Scientist: Our target is an RNA polymerase sigma factor from Bacillota, possibly just one domain, and the binder is a nanobody directed at a mostly helical site.

Target: MLLKPQTPEMLLEEKQFQEQVYAVVMKLPEKQAKRIYARYYLGMTVNEIAEVEGVDPSRVRDSIRRGLKQLVKYF

Starting nanobody: QVQLVESGGGLVQAGGSLRLSCAASGIDFSSTIMAWYRQDPGKQRALVARILPSGSTNYDDSVKGRFTISRDNAKNTVHLQMNSLKPEDTAVYYCNAFLYLGMKLYWGQGTQVTVSS

Here is the predicted structure of the unmutated complex.
């Protein structure tokens, strides 16, 4: 079995969303932080988040991608 | 002060039905994301069903076709209709409210569901 490299998504998908990780997520711009929290802590889909916000899912997906790339810089 | 109060849990035979209810107060219910989670001993809480302010729903694969989440915005209640219950459905069920704009998360006290074979 090959070891997979850890991605920002894998770190956030672990239920152990540690206090340190949460604090770093909250340093992101408000929209990115909110979307990442909803997606990975609460398990909302991109489509559900987009529906609640009244925006296109591609905007949510791109925003999450950008936010996750920023999070890598803190780990 | 936000309160979520679950009711409707109990003991039921396999194949039976239960209807869980959650009464919410102290929140803008019509704009709140509501959900039911379950917790097995020694495990983390897991999503069972979610219902958005719009009425859109999402279910864990293990309960699709058997459970139905619904909301009554006039009464500030969310319900989980649990049909065709199996012993595997035995767990503590928690009502959950997520106020998206403020990123506030609230939990009820939990209600025990026990399904006997």
């Amino acid at each position: 079995m090959l070891l997979k490299p850890q991605t920002p998504e894998m770190l956030l998908e672990e239920k152990q969303f540690q206090e340190q990780v949460y604090a770093v997520v909250m340093k992101l711009p408000e929209k990115q932080a909110k979307r990442i929290y909803a997606r990975y802590y609460l398990g909302m889909t991109v489509n559900e988040i987009a529906e609640v916000e009244g925006v296109d899912p591609s905007r949510v997906r791109d925003s999450i991608r950008r936010g996750l790339k920023q999070l890598v810089k803190y780990f | 002060q936000v309160q979520l109060v679950e009711s409707g849990g109990g003991l039921v035979q396999a194949g039976g039905s239960l209807r869980l209810s959650c009464a919410a107060s102290g929140i803008d219910f019509s704009s709140t994301i509501m959900a039911w989670y379950r917790q097995d001993p020694g495990k983390q809480r897991a999503l069972v069903a979610r219902i958005l302010p719009s009425g859109s729903t999402n279910y864990d694969d293990s309960v699709k076709g058997r459970f139905t989440i619904s909301r009554d915005n006039a009464k500030n209640t969310v319900h989980l209709q649990m049909n065709s219950l199996k012993p595997e459905d035995t767990a503590v069920y928690y009502c959950n409210a997520f106020l998206y704009l403020g990123m506030k998360l609230y939990w009820g006290q939990g209600t025990q569901v026990t399904v006997s074979s």

Colleague: The site combines hydrophobic target residues, including L42, M44 and V52, with acidic E48, E51 and E53. Numbering is sequential along each chain, not an antibody scheme. Every structure and effect on binding here comes from computation rather than experiment.

Scientist: Take the binder edits R50T/S56T/Y100F. R50 hydrogen-bonds to the target's L42 backbone, touches M44 and salt-bridges E48. S56 bonds to target E51, while Y100 lies against target K34, V52 and E53, bonding to the last. Is this candidate stronger or weaker?

Colleague: Far weaker, by prediction, with no reliable pose. Losing several polar contacts may be responsible. The starting design stays our reference, the best so far.

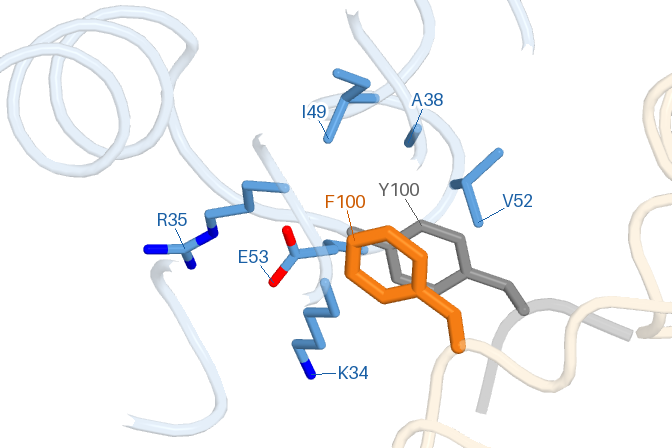
Y100F near target K34, V52 and E53, with the old side chain gray, the new orange and the target blue. Dashes in these pictures mark polar contacts in a single prediction; the text goes by what most predictions agree on, which may be fewer bonds.

Scientist: Evaluate I33P/S54L/S56A. I33 touches target M44 and V52, and both serines hydrogen-bond to target E51.

Colleague: A far worse predicted binder, without a dependable placement. Both hydroxyls disappear, and proline may distort CDR1.

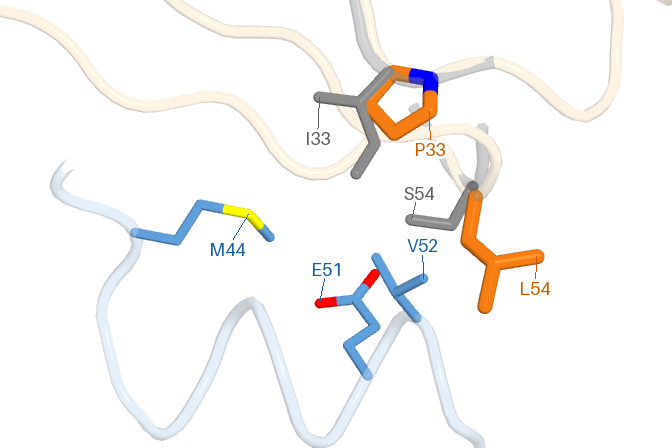
I33P/S54L overlaid on the reference pose, near target M44, E51 and V52.

Scientist: What does R50F/L52M do? Besides the arginine, it changes L52, which rests against target E48, E51 and V52.

Colleague: It greatly impairs predicted binding, leaving the pose uncertain. Phenylalanine cannot supply arginine's polar contacts, though methionine may contribute too.

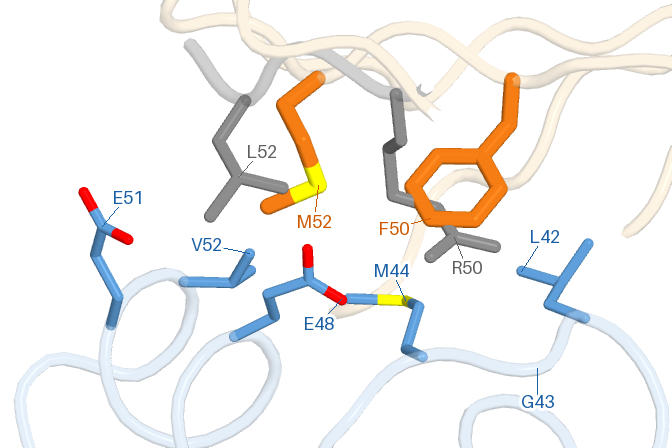
R50F/L52M beside target L42, M44, E48 and V52.

Scientist: N58P/Y100R replaces the tyrosine and an asparagine that touches and hydrogen-bonds to target E48. Stronger or weaker?

Colleague: Much weaker in the model, with no clear pose. Proline lacks the bonding amide, and arginine may sit poorly beside target K34.

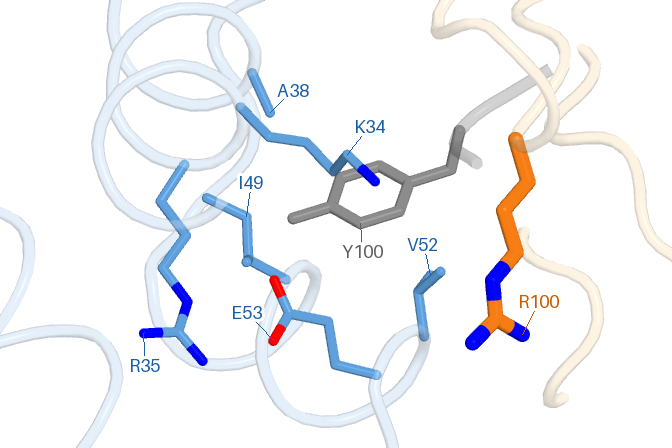
Y100R overlaid on the reference pose, near target K34, R35 and E53.

Scientist: Evaluate I33V/F98Y. I33 meets target M44 and V52, and F98 meets target Y37, L42 and M44.

Colleague: A better predicted binder, so both edits enter the reference. V33 only grazes target V52, while Y98 keeps target Y37 and L42. These reduced contacts don't explain the gain.

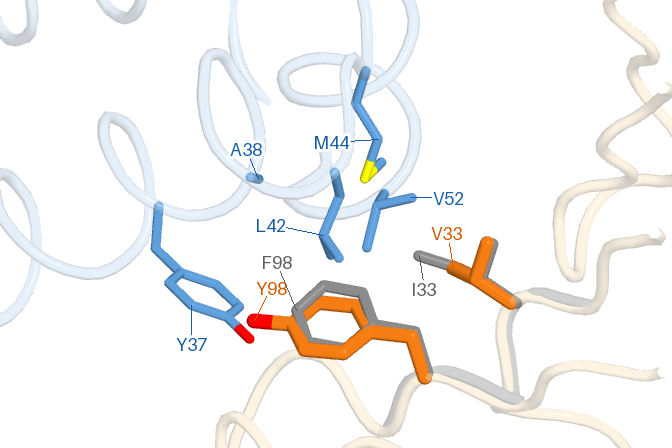
I33V/F98Y with target Y37, L42, M44 and V52.

Scientist: Explain what S56K/M103L/L105W does. S56 bonds to target E51, M103 nestles against target M26, K34 and Y37, and L105 touches target L42.

Colleague: It sharply impairs modelled binding, and no trustworthy pose emerges. The larger lysine and tryptophan might crowd the interface.

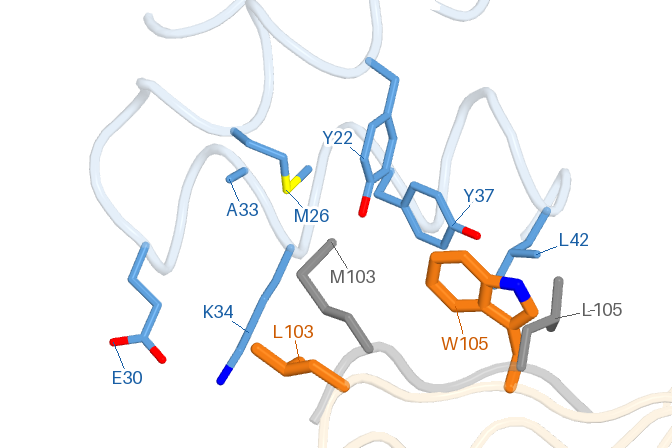
M103L/L105W overlaid on the reference pose, near target M26, Y37 and L42.

Scientist: Is L52Y/N58H stronger or weaker than the reference? Both old residues contact target E48, with L52 also reaching target E51 and V52.

Colleague: Far weaker, as computed, with the placement unresolved. Two rings may be too bulky for this stretch of helix.

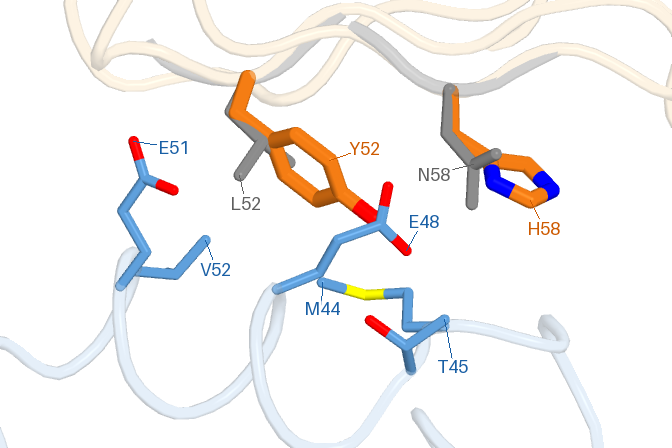
L52Y/N58H overlaid on the reference pose, near target E48, E51 and V52.

Scientist: Evaluate N58S/L101S. N58 bonds to target E48 and L101, through its backbone, to target K34.

Colleague: A better predicted binder, and the new reference. Both hydrogen bonds survive, although S58 loses the packing against target E48. Small polar side chains may suffice here, but neither edit can be credited alone.

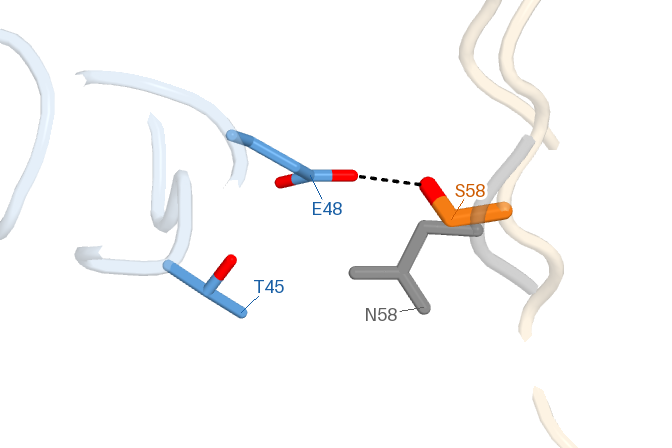
N58S beside target T45 and E48.

Scientist: What does L52I/L105G do? The first leucine contacts target E48, E51 and V52, the second target L42.

Colleague: It impairs predicted binding. I52 keeps those partners and binder R50 gains a bond to the target's G43 backbone, but G105 makes no lasting contact. That lost packing is a plausible cause.

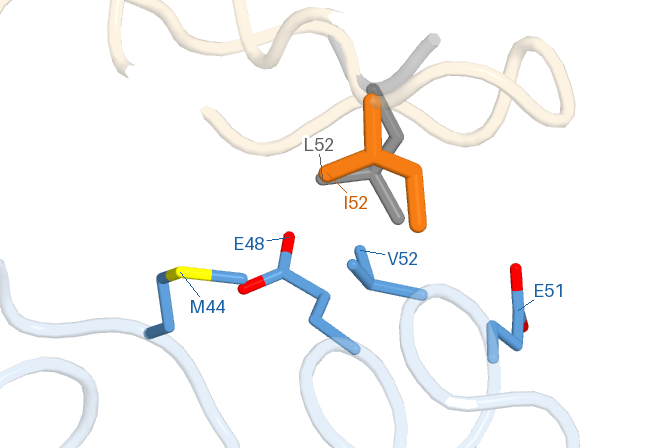
L52I against target E48, E51 and V52.

Scientist: R50Q/Y100E replaces the arginine bridging to target E48 and the tyrosine, which now also reaches target A38 and I49. Stronger or weaker?

Colleague: Far weaker by prediction, with no credible pose. Removing a positive charge and adding a negative one probably suits this acidic site badly.

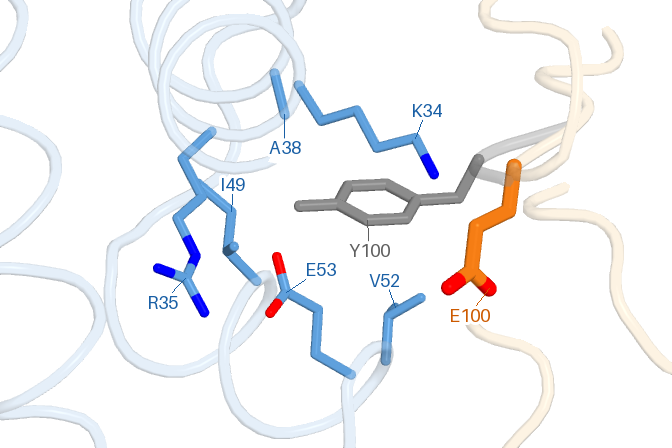
Y100E overlaid on the reference pose, near target A38, I49 and E53.

Scientist: Evaluate S54P/M103I. S54 touches and bonds to target E51, and M103 contacts target M26, A33, K34 and Y37.

Colleague: A worse binder in the model. The packing partners remain, but P54 cannot make the hydrogen bond, and binder S101 loses its backbone bond to target K34. Those losses may explain the decline.

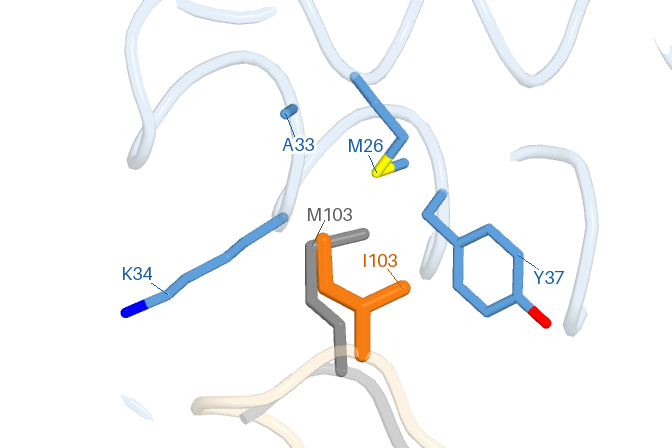
M103I among target M26, A33, K34 and Y37.

Scientist: Explain what F29L/M34V/K104I does. None of these binder residues consistently touches the target.

Colleague: It leaves predicted binding about unchanged, so the reference stands. The replacements also stay off the target, and binder Y100 loses contact with target I49 at no evident cost.

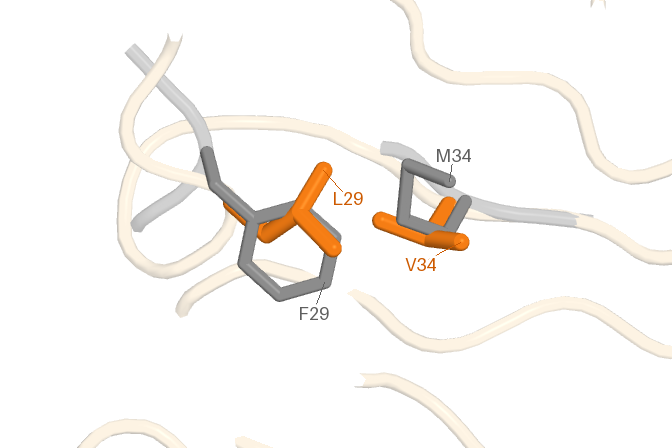
F29L/M34V, with no target residue near enough to draw.

Scientist: Is V33I/K104I/L105H stronger or weaker? V33 grazes target V52, K104 has no regular partner, and L105 leans on target L42.

Colleague: Stronger, as predicted by the model, and all three edits carry forward. I33 regains target M44 and V52, H105 hydrogen-bonds to target Y37, and I104 stays clear. Binder R50 adds packing on target L42. These gains apparently outweigh losing the R50 salt bridge and S58 bond to target E48, plus L52's contact with target E51.

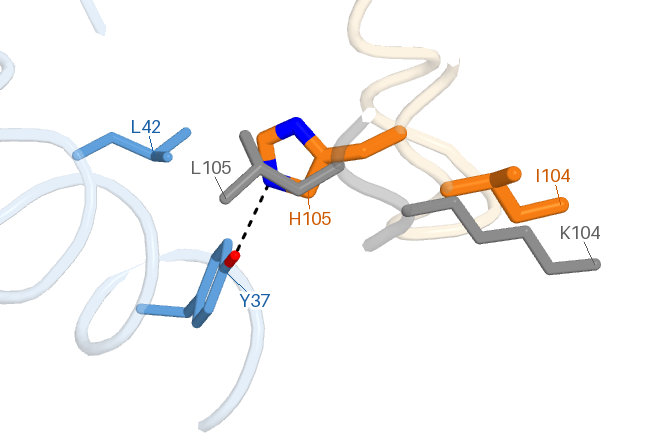
K104I/L105H with target Y37 and L42.

Scientist: Evaluate S31E/G102R, at two positions without steady target contact.

Colleague: Equivalent in predicted binding, so neither is kept. The new charges find no lasting partner, which probably explains it.

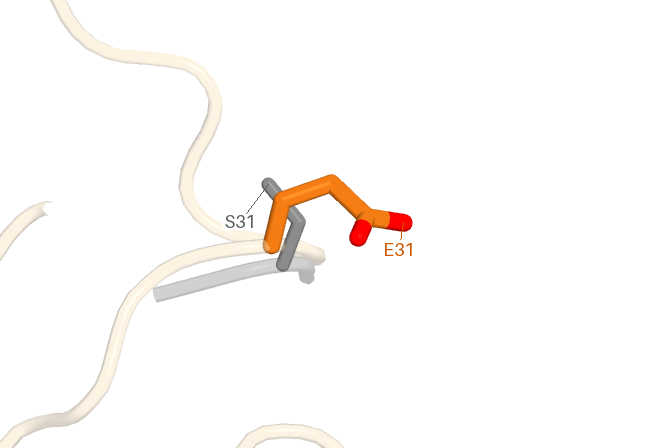
S31E, with no target residue close enough to show.

Scientist: What does Y98D/S101A do? Y98 lies against target Y37 and L42, and the S101 backbone bonds to target K34.

Colleague: It severely impairs computed binding, with no settled pose. Alanine could still offer the backbone bond, so swapping an aromatic ring for a charge is the likelier problem.

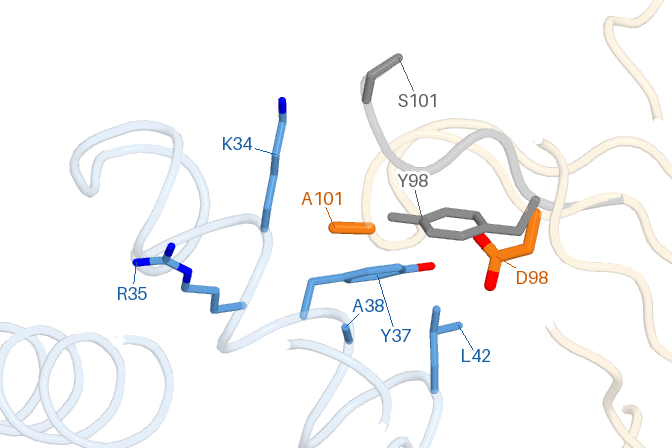
Y98D/S101A overlaid on the reference pose, near target K34, Y37 and L42.

Scientist: Is R50F/S56N/Y100D stronger or weaker? The old residues hydrogen-bond to the target's L42 backbone, E51 and E53, respectively.

Colleague: Much weaker by prediction, and it cannot be placed reliably. Arginine's bond and tyrosine's ring are gone, and aspartate may repel target E53.

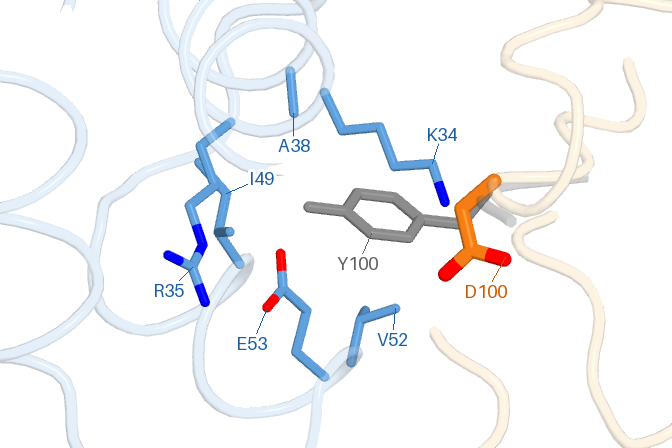
Y100D overlaid on the reference pose, near target K34, V52 and E53.

Scientist: Evaluate M34V/L99D. Neither binder residue has a steady partner on the target.

Colleague: Equivalent, as modelled, and the reference is unchanged. Neither replacement engages the target, which may be why aspartate is tolerated here.

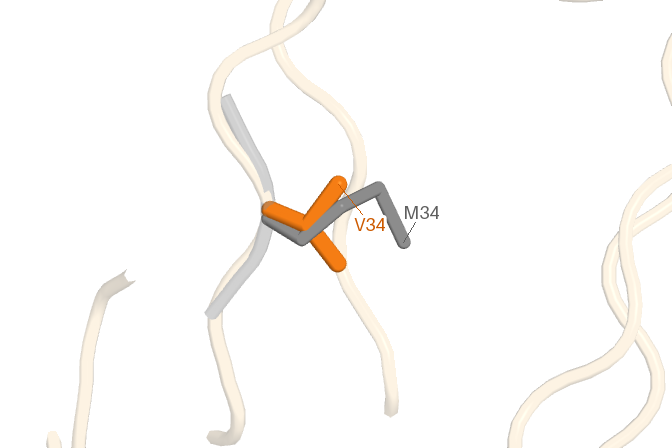
M34V, with no target residue within drawing range.

Scientist: Explain what R50S/S101T does. R50 holds target L42 and M44, and S101 has its backbone bond to target K34.

Colleague: It greatly impairs predicted binding. T101 keeps that bond, but S50 merely brushes target L42. Binder L52 gains target M44, yet both it and I33 lose target V52, and S54 stops packing against target E51. Removing arginine seems to unsettle its neighbours.

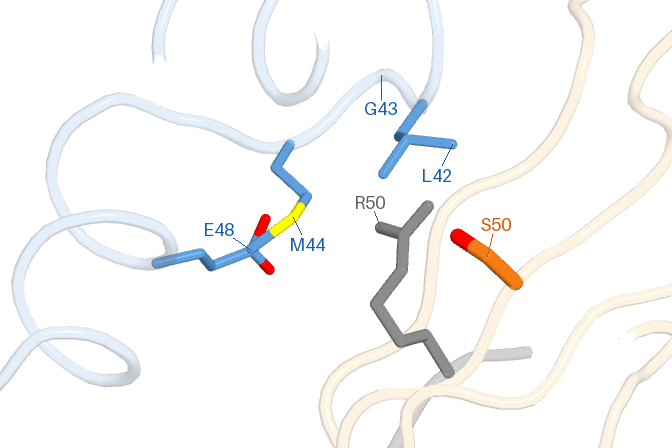
R50S near target L42, G43, M44 and E48.

Scientist: R50K/S58R/S101F changes those same two residues and S58, which only skims target E48. Stronger or weaker?

Colleague: Weaker, by prediction. R58 bonds to the target's G43 backbone, and F101 keeps its bond while adding target V52 and E53. However, K50 makes only glancing contacts, L52 loses target V52, and S56 loses its bond to target E51. Positive charge alone apparently cannot replace arginine.

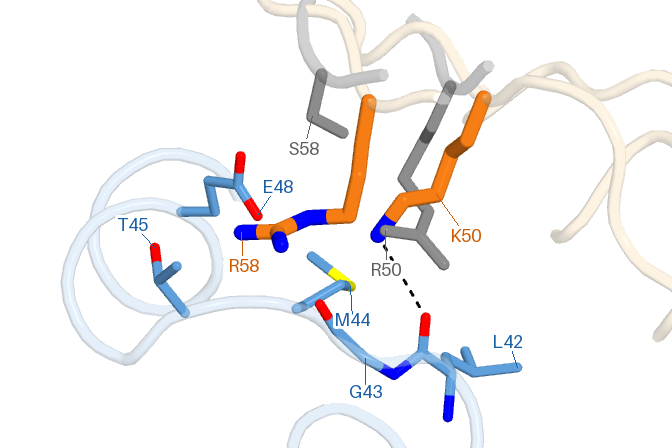
R50K/S58R near target L42, G43, M44 and E48.

Scientist: Which design is best overall?

Colleague: The reference carrying N58S/F98Y/L101S/K104I/L105H, with I33 restored. It has a confident modelled interface and is predicted to bind far better than the start.

Its sequence: QVQLVESGGGLVQAGGSLRLSCAASGIDFSSTIMAWYRQDPGKQRALVARILPSGSTSYDDSVKGRFTISRDNAKNTVHLQMNSLKPEDTAVYYCNAYLYSGMIHYWGQGTQVTVSS

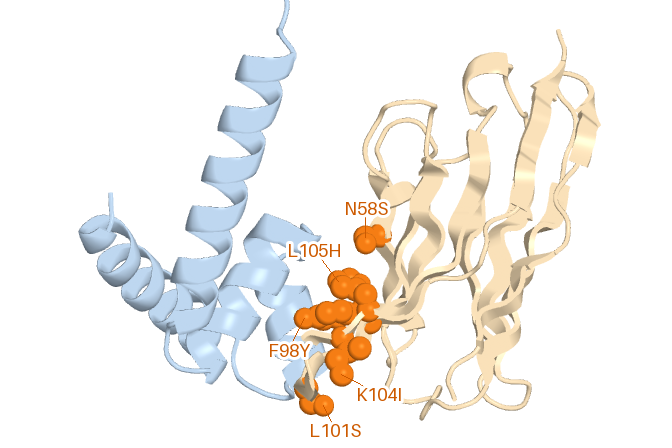
The final complex, target pale blue and binder pale orange, with side chains that differ from the start as orange spheres.

Scientist: So what does this target want from a binder?

Colleague: The predictions favor arginine at binder position 50, bonding to the target's L42 backbone, and tyrosine at 100, lying across target K34, V52 and E53. Every candidate replacing either fared worse, though always alongside other edits. They also favor an aromatic at 98 against target Y37 and L42, hydrophobic I33 and L52 around target V52, M103 against target M26 and Y37, and small hydroxyl side chains at 54 and 56 for target E51.

Serines at binder 58 and 101 and a hydrogen-bonding histidine at 105 belong to favored combinations, while noncontacting positions tolerate change. The predictions argue against acids at 98 or 100, prolines at the interface, bulky rings at 52 and 58 together, and stripping the side chain from 105.